# Designing a minibinder against ribonuclease P protein component 1

The target is ribonuclease P protein component 1 from Thermoprotei.

Target sequence: MRRSKRLNDFIRGELIGMYVIVQNHADPTLKGVEGIVTWETKNFLYIKKSNKVIKVPKQGSLLVFKLSDGNYVKVLGDKLINRPEDRLKQV

Starting binder: SLAEERRRIAILMKALEILMDAFGKSGNALAFNLAKELHDLLADIYNNPYEPVSDAVIDRLYDVRDRLDAEVERAMPQ

Predicted complex (target, then binder):
């Protein structure tokens, strides 16, 4: 079993593939945006619905993620700043 | 676990295929090639689960991803 810490850090904690709803946002044109997270950068989520991808700043967002068990979790996007591996290092 | 590692790599590879399709359609060769390189590096790791992954390969993963992220933020169509 390979146990490369650096590889695991690179692939860890993905929001990519999760369904998300922008319940509220500091930019009101983004309120109600929903779909699958197709990519994540330090400051943005890229949310795809149908044939459109919408760039959503993490800062200023109230996000609702659908978990695999069918439950929903509310998260302030400000708490999701940085990539997953860097978020884990801060806490 | 190896199964969790492979699942996470597969999720990333699928996301990179989506980026390659988008950048291919928009004609952004730089972003397309960055996404393809990252995808191909991950595919090699995925297909060789018992091979060590060198620091050089991991350094390349981070370098390519950082460069790709810059292009995604600059050029990803709405």
């Amino acid at each position: 079993m390979r146990r490369s810490k650096r590889l695991n850090d690179f692939i860890r904690g993905e929001l990519i593939g999760m369904y998300v709803i922008v319940q509220n946002h500091a930019d009101p044109t983004l309120k109600g945006v929903e779909g699958i997270v197709t990519w994540e950068t330090k400051n943005f989520l890229y949310i795809k619905k149908s044939n459109k991808v919408i760039k959503v700043p993490k800062q200023g967002s109230l996000l609702v993620f659908k978990l695999s068990d069918g439950n929903y979790v509310k998260v302030l996007g400000d708490k999701l700043i940085n990539r997953p591996e860097d978020r884990l290092k801060q806490v | 676990s190896l199964a969790e590692e492979r699942r996470r790599i597969a999720i990333l590879m699928k996301a990179l295929e989506i980026l390659m399709d988008a950048f291919g359609k928009s004609g952004n060769a730089l972003a397309f090639n960055l996404a393809k390189e990252l995808h191909d590096l991950l595919a090699d790791i995925y297909n060789n689960p018992y091979e060590p992954v060198s620091d050089a390969v991991i350094d390349r993963l981070y370098d390519v991803r950082d460069r790709l992220d810059a292009e995604v933020e600059r050029a990803m169509p709405q």

All structures and binding outcomes here are computed, and none has been checked by experiment.

## Helices 2 and 3 and the binder's ends

Q: The starting binder is our first template, the design each variant must beat. What follows from L42→A in helix 2 and E73→R in helix 3?

A: Predicted affinity decreases, so the template stays. Alanine no longer reaches target F10, while arginine gives up a hydrogen bond to target T41 and contact with target F44. Either loss could matter.

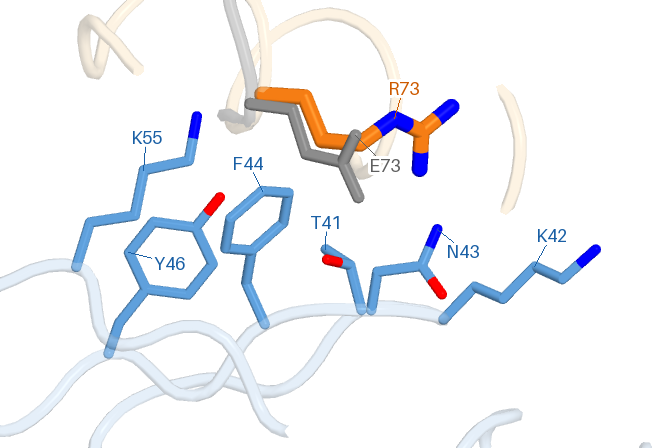
E73→R near target T41, F44 and K55, with the old side chain gray, the new one orange and target residues blue. Throughout, dashed lines are the polar contacts of just the one model drawn; the description keeps to bonds found in a majority of the models.

Q: What about L2→F in helix 1 and M76→W in the tail?

A: The modelled interface improves, and this variant becomes the template. F2 only grazes the target. W76 lies against target Y46 and V53 as methionine did, and its broad ring may cover them better.

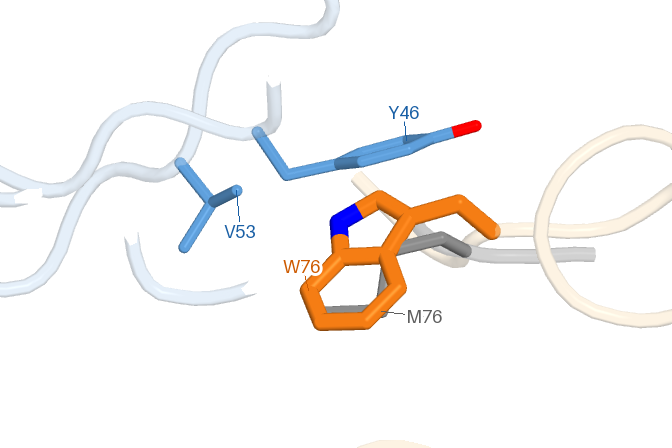
M76→W beside target Y46 and V53.

Q: How do A22→I in helix 1 and D66→G in helix 3 fare?

A: Predicted affinity increases, and both changes carry forward. Isoleucine reaches target V53, where alanine had no lasting contact. That nonpolar contact may outweigh the loss of D66's salt bridge to target R83.

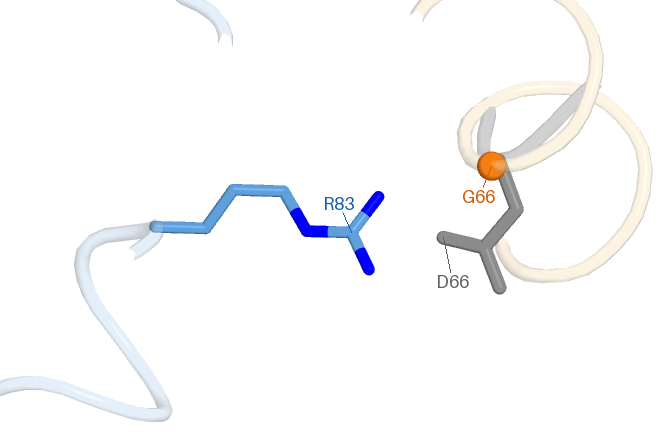
D66→G beside target R83.

Q: Suppose we make Y50→Q in the loop before helix 3 and D69→Q within that helix?

A: Predicted affinity decreases sharply, and neither is kept. Y50 only brushed target R3. Q69 still hydrogen-bonds to target W39 but, being neutral, loses the salt bridge to target R83. Binder A15 and L16 also lose contact with that tryptophan, suggesting a disturbed fit.

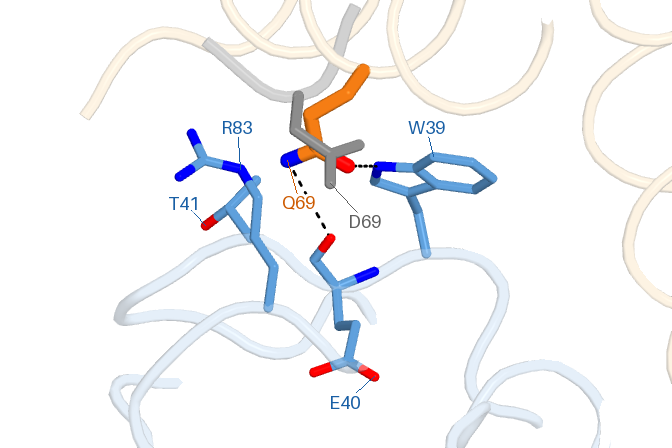
D69→Q among target W39, E40, T41 and R83.

Q: And A15→G in helix 1 with D69→N?

A: The modelled interface deteriorates greatly, and the template stands. Glycine loses alanine's contact with target W39. N69 keeps the hydrogen bond to that ring but loses target T41 and the salt bridge, so aspartate's charge may matter.

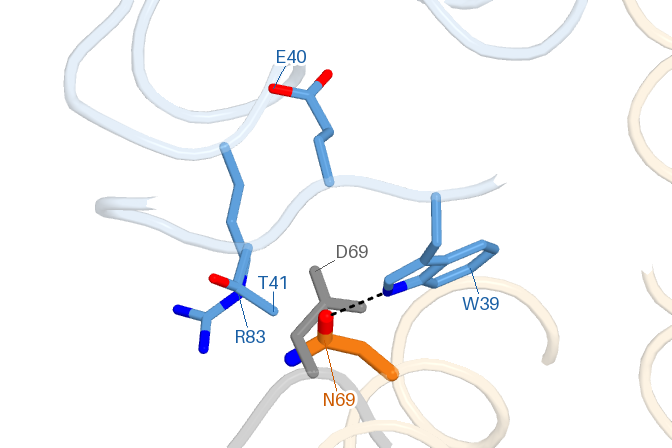
D69→N among target W39, E40, T41 and R83.

Q: What do L38→N in helix 2 and L68→P in helix 3 do?

A: They are expected to reduce affinity severely and are dropped. The leucines rested on target F10 and W39, respectively, and neither replacement does. Proline may also distort the helix.

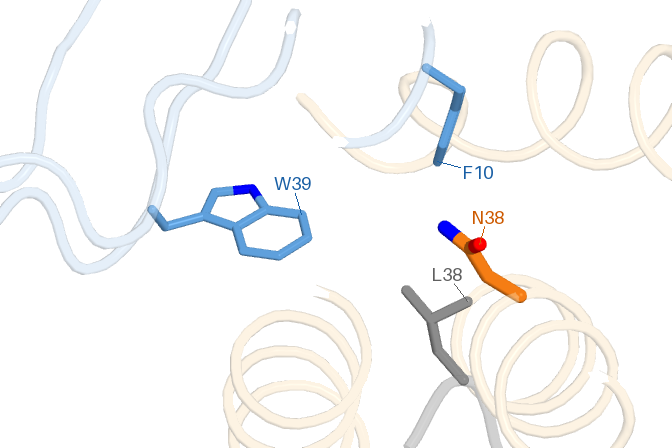
L38→N near target F10 and W39.

Q: How about two loop changes, E51→W and W76→V?

A: Predicted affinity decreases, leaving the template in place. Position 51 bonds to target R3 through its backbone with either side chain. Valine retains target Y46 and gains a backbone hydrogen bond to target K55, but seems too small to cover target V53 too.

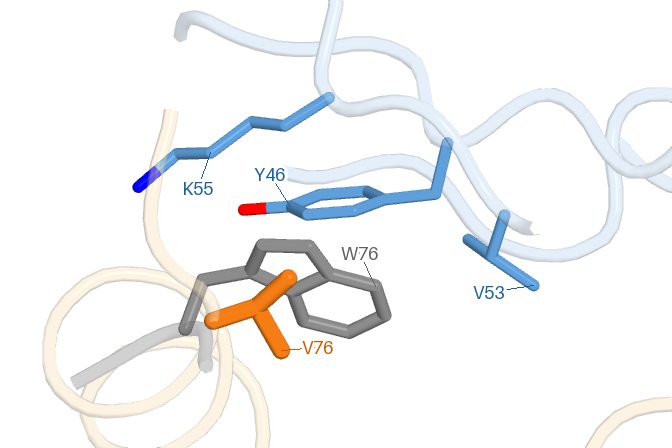
W76→V beside target Y46, V53 and K55.

## Helix 1 and its neighbours

Q: What comes of R8→M in helix 1 and D59→E in helix 3?

A: Predicted affinity holds about level, and the template stays. Methionine preserves contact with target I11 and adds target E14. Glutamate, despite its matching charge, loses aspartate's salt bridge to target R6.

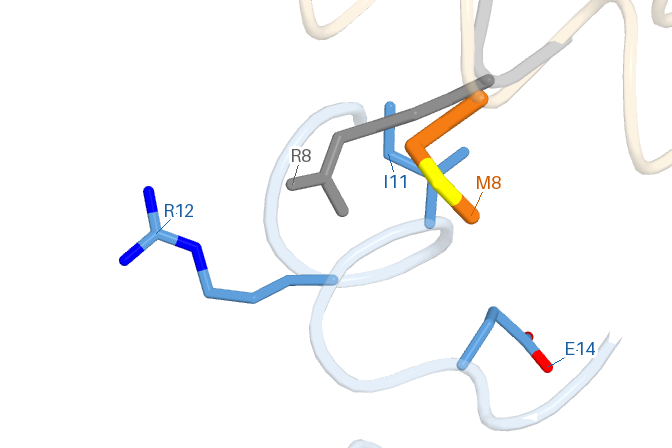
R8→M near target I11, R12 and E14.

Q: What if we pair E5→W in helix 1 with I45→Q in helix 2?

A: The modelled interface is about as good as before, and neither is adopted. Tryptophan trades a salt bridge to target R3 for contact with target L7 and a hydrogen bond to target N8. Q45 still touches target L7 but loses a backbone bond to target R3. These effects may cancel.

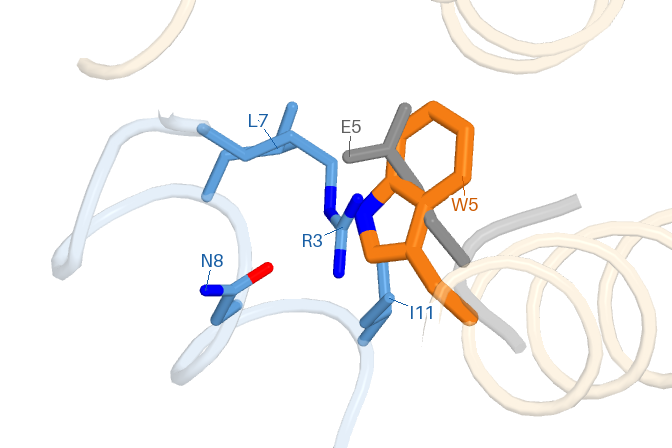
E5→W among target R3, L7, N8 and I11.

Q: How does helix 1 take A15→V with I22→Q?

A: Predicted affinity decreases steeply, so both are discarded. Glutamine loses isoleucine's contact with target V53. Valine adds target I16 to its contact with target W39, but its bulk may displace neighbours: binder L12 leaves target I11, and binder L38 leaves target F10.

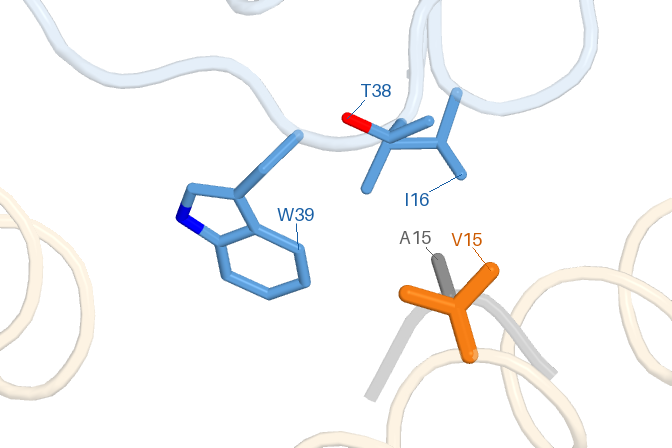
A15→V beside target I16, T38 and W39.

Q: And if A15→V comes with L61→V in helix 3?

A: Again the modelled interface deteriorates greatly, and the template stands. V61 still touches target F10, and V15 meets target I16, T38 and W39. Binder L12 and L38 lose the same contacts as before, hinting at crowding around position 15, though neither variant isolates it.

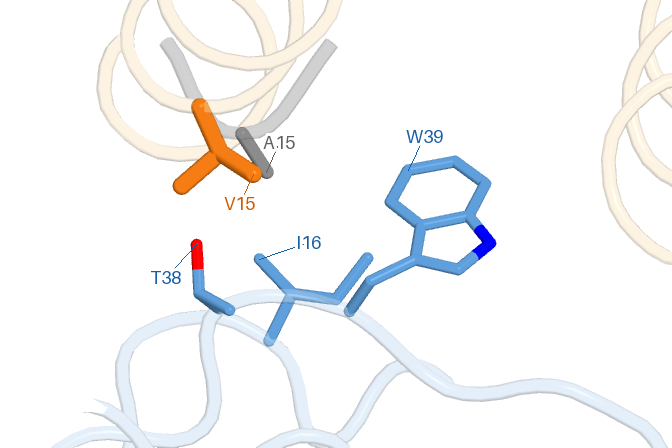
A15→V with target I16, T38 and W39.

Q: Where do R8→N in helix 1 and L42→R in helix 2 lead?

A: The pair is expected to reduce affinity and is set aside. The shorter asparagine scarcely reaches target I11. R42 still lies against target F10, but a charged group probably suits that ring less well than leucine.

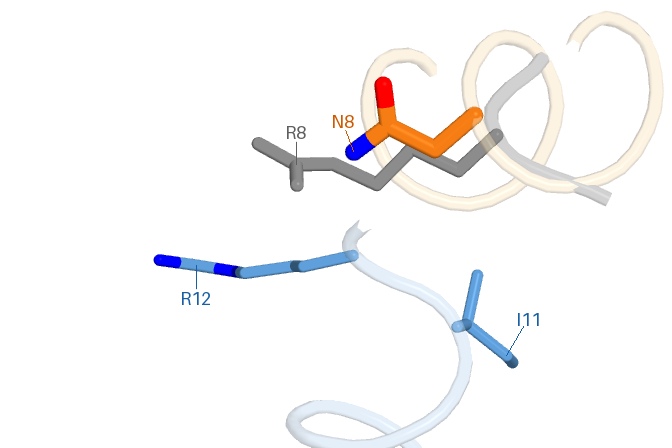
R8→N near target I11 and R12.

## Around the target's N-terminal segment

Q: What is the effect of E5→P in helix 1 and I58→T in helix 3?

A: Predicted affinity hardly moves, and the template stays. Proline loses target I11 and the salt bridge to target R3, while threonine loses target L7. Binder V53 now meets that leucine, perhaps compensating.

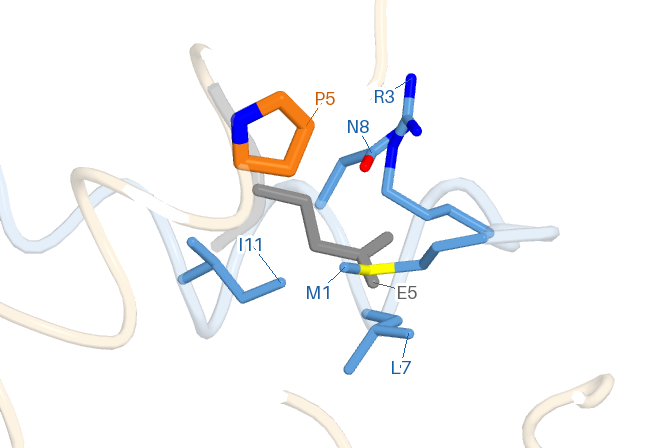
E5→P near target R3, L7 and I11.

Q: What about P52→Y in the loop and Y62→F in helix 3?

A: Little change in affinity is expected, and neither is kept. Position 52 loses target M1. Phenylalanine stays against target F10 and touches target E85, but cannot make tyrosine's hydrogen bond to the target backbone, which therefore appears dispensable.

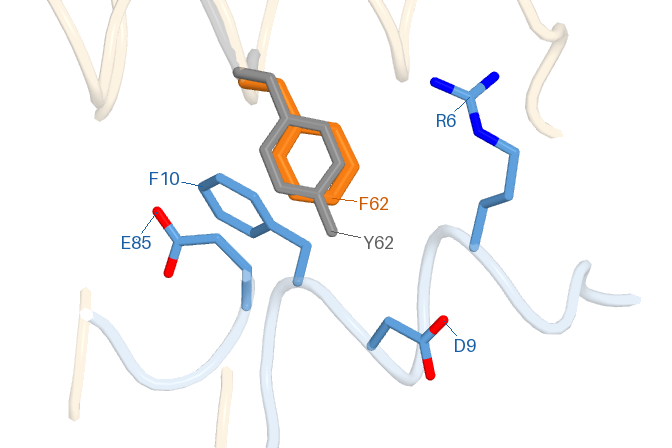
Y62→F among target R6, D9, F10 and E85.

Q: How do N48→F in the same loop and D59→L in helix 3 compare?

A: Predicted affinity is much the same, so the template remains. Position 48 keeps its backbone bond to target R3. Binder positions 55 and 59 both lose salt bridges to target R6, suggesting that these contribute little.

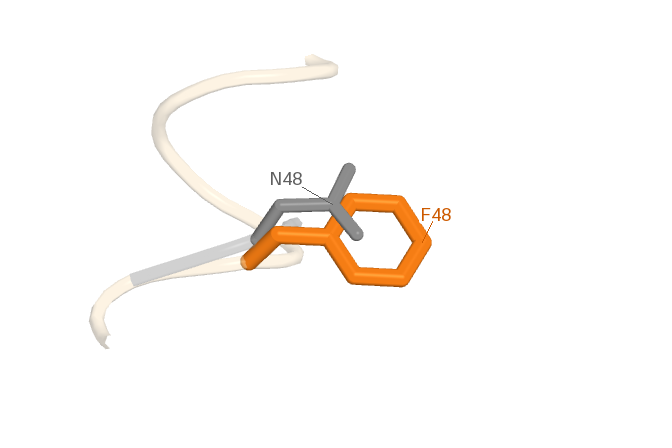
N48→F, with no target residue near enough to draw.

## The middle and tip of helix 1

Q: What happens when A15→G is paired with A31→V in helix 2?

A: The modelled interface improves, giving a new template. Position 31 has no lasting target contact either way. Glycine only skims target W39, but binder I18 now reaches target T38, perhaps because the helix can sit closer. Neither change can claim the gain alone, although D69→N now looks the likelier cause of the earlier drop with glycine.

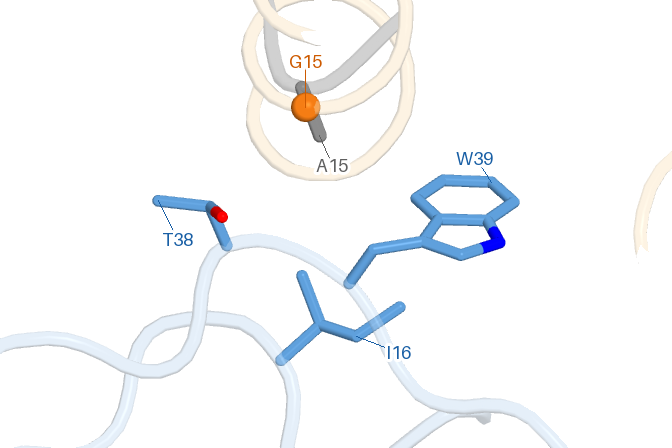
A15→G beside target I16, T38 and W39.

Q: What follows from F2→L in helix 1 and A75→G in helix 3?

A: Predicted affinity is essentially unchanged, and the template stays. Leucine loses phenylalanine's contact with target M1, while position 75 has no persistent partner either way. This suggests that M76→W supplied most of the gain it shared with L2→F.

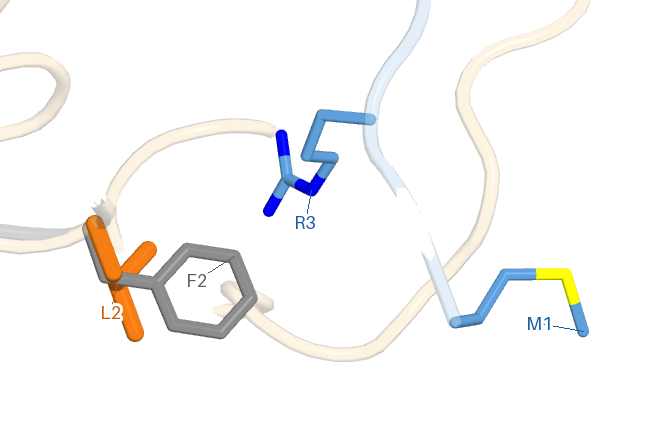
F2→L near target M1 and R3.

## The whole interface

The best variant carries L2→F, A15→G, A22→I, A31→V, D66→G and M76→W. Its interface is modelled with confidence, and its predicted affinity is far above the starting binder's.

Final binder: SFAEERRRIAILMKGLEILMDIFGKSGNALVFNLAKELHDLLADIYNNPYEPVSDAVIDRLYDVRGRLDAEVERAWPQ

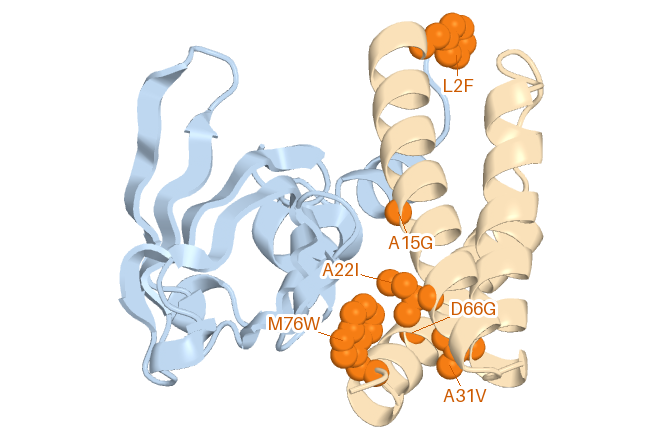
The final complex, with the target pale blue, the binder pale orange and side chains that differ from the start as orange spheres.

Because changes come in pairs, preferences at single positions are inferences. The predictions favor nonpolar cover for target F10 and W39, supplied by binder leucines such as L38, L61 and L68, with L42 retained nearby. Beside target W39 they favor aspartate at binder position 69 and a very small residue at 15. Around target Y46 and V53, they prefer a large aromatic at 76 and a hydrophobic side chain at 22.

Binder positions 2, 5, 48 and 59 appear tolerant, as does 62 to losing its hydroxyl. The predictions weigh against valine at 15 or 76, neutral amides at 69, polar or charged residues at 38 and 42, and proline at 68.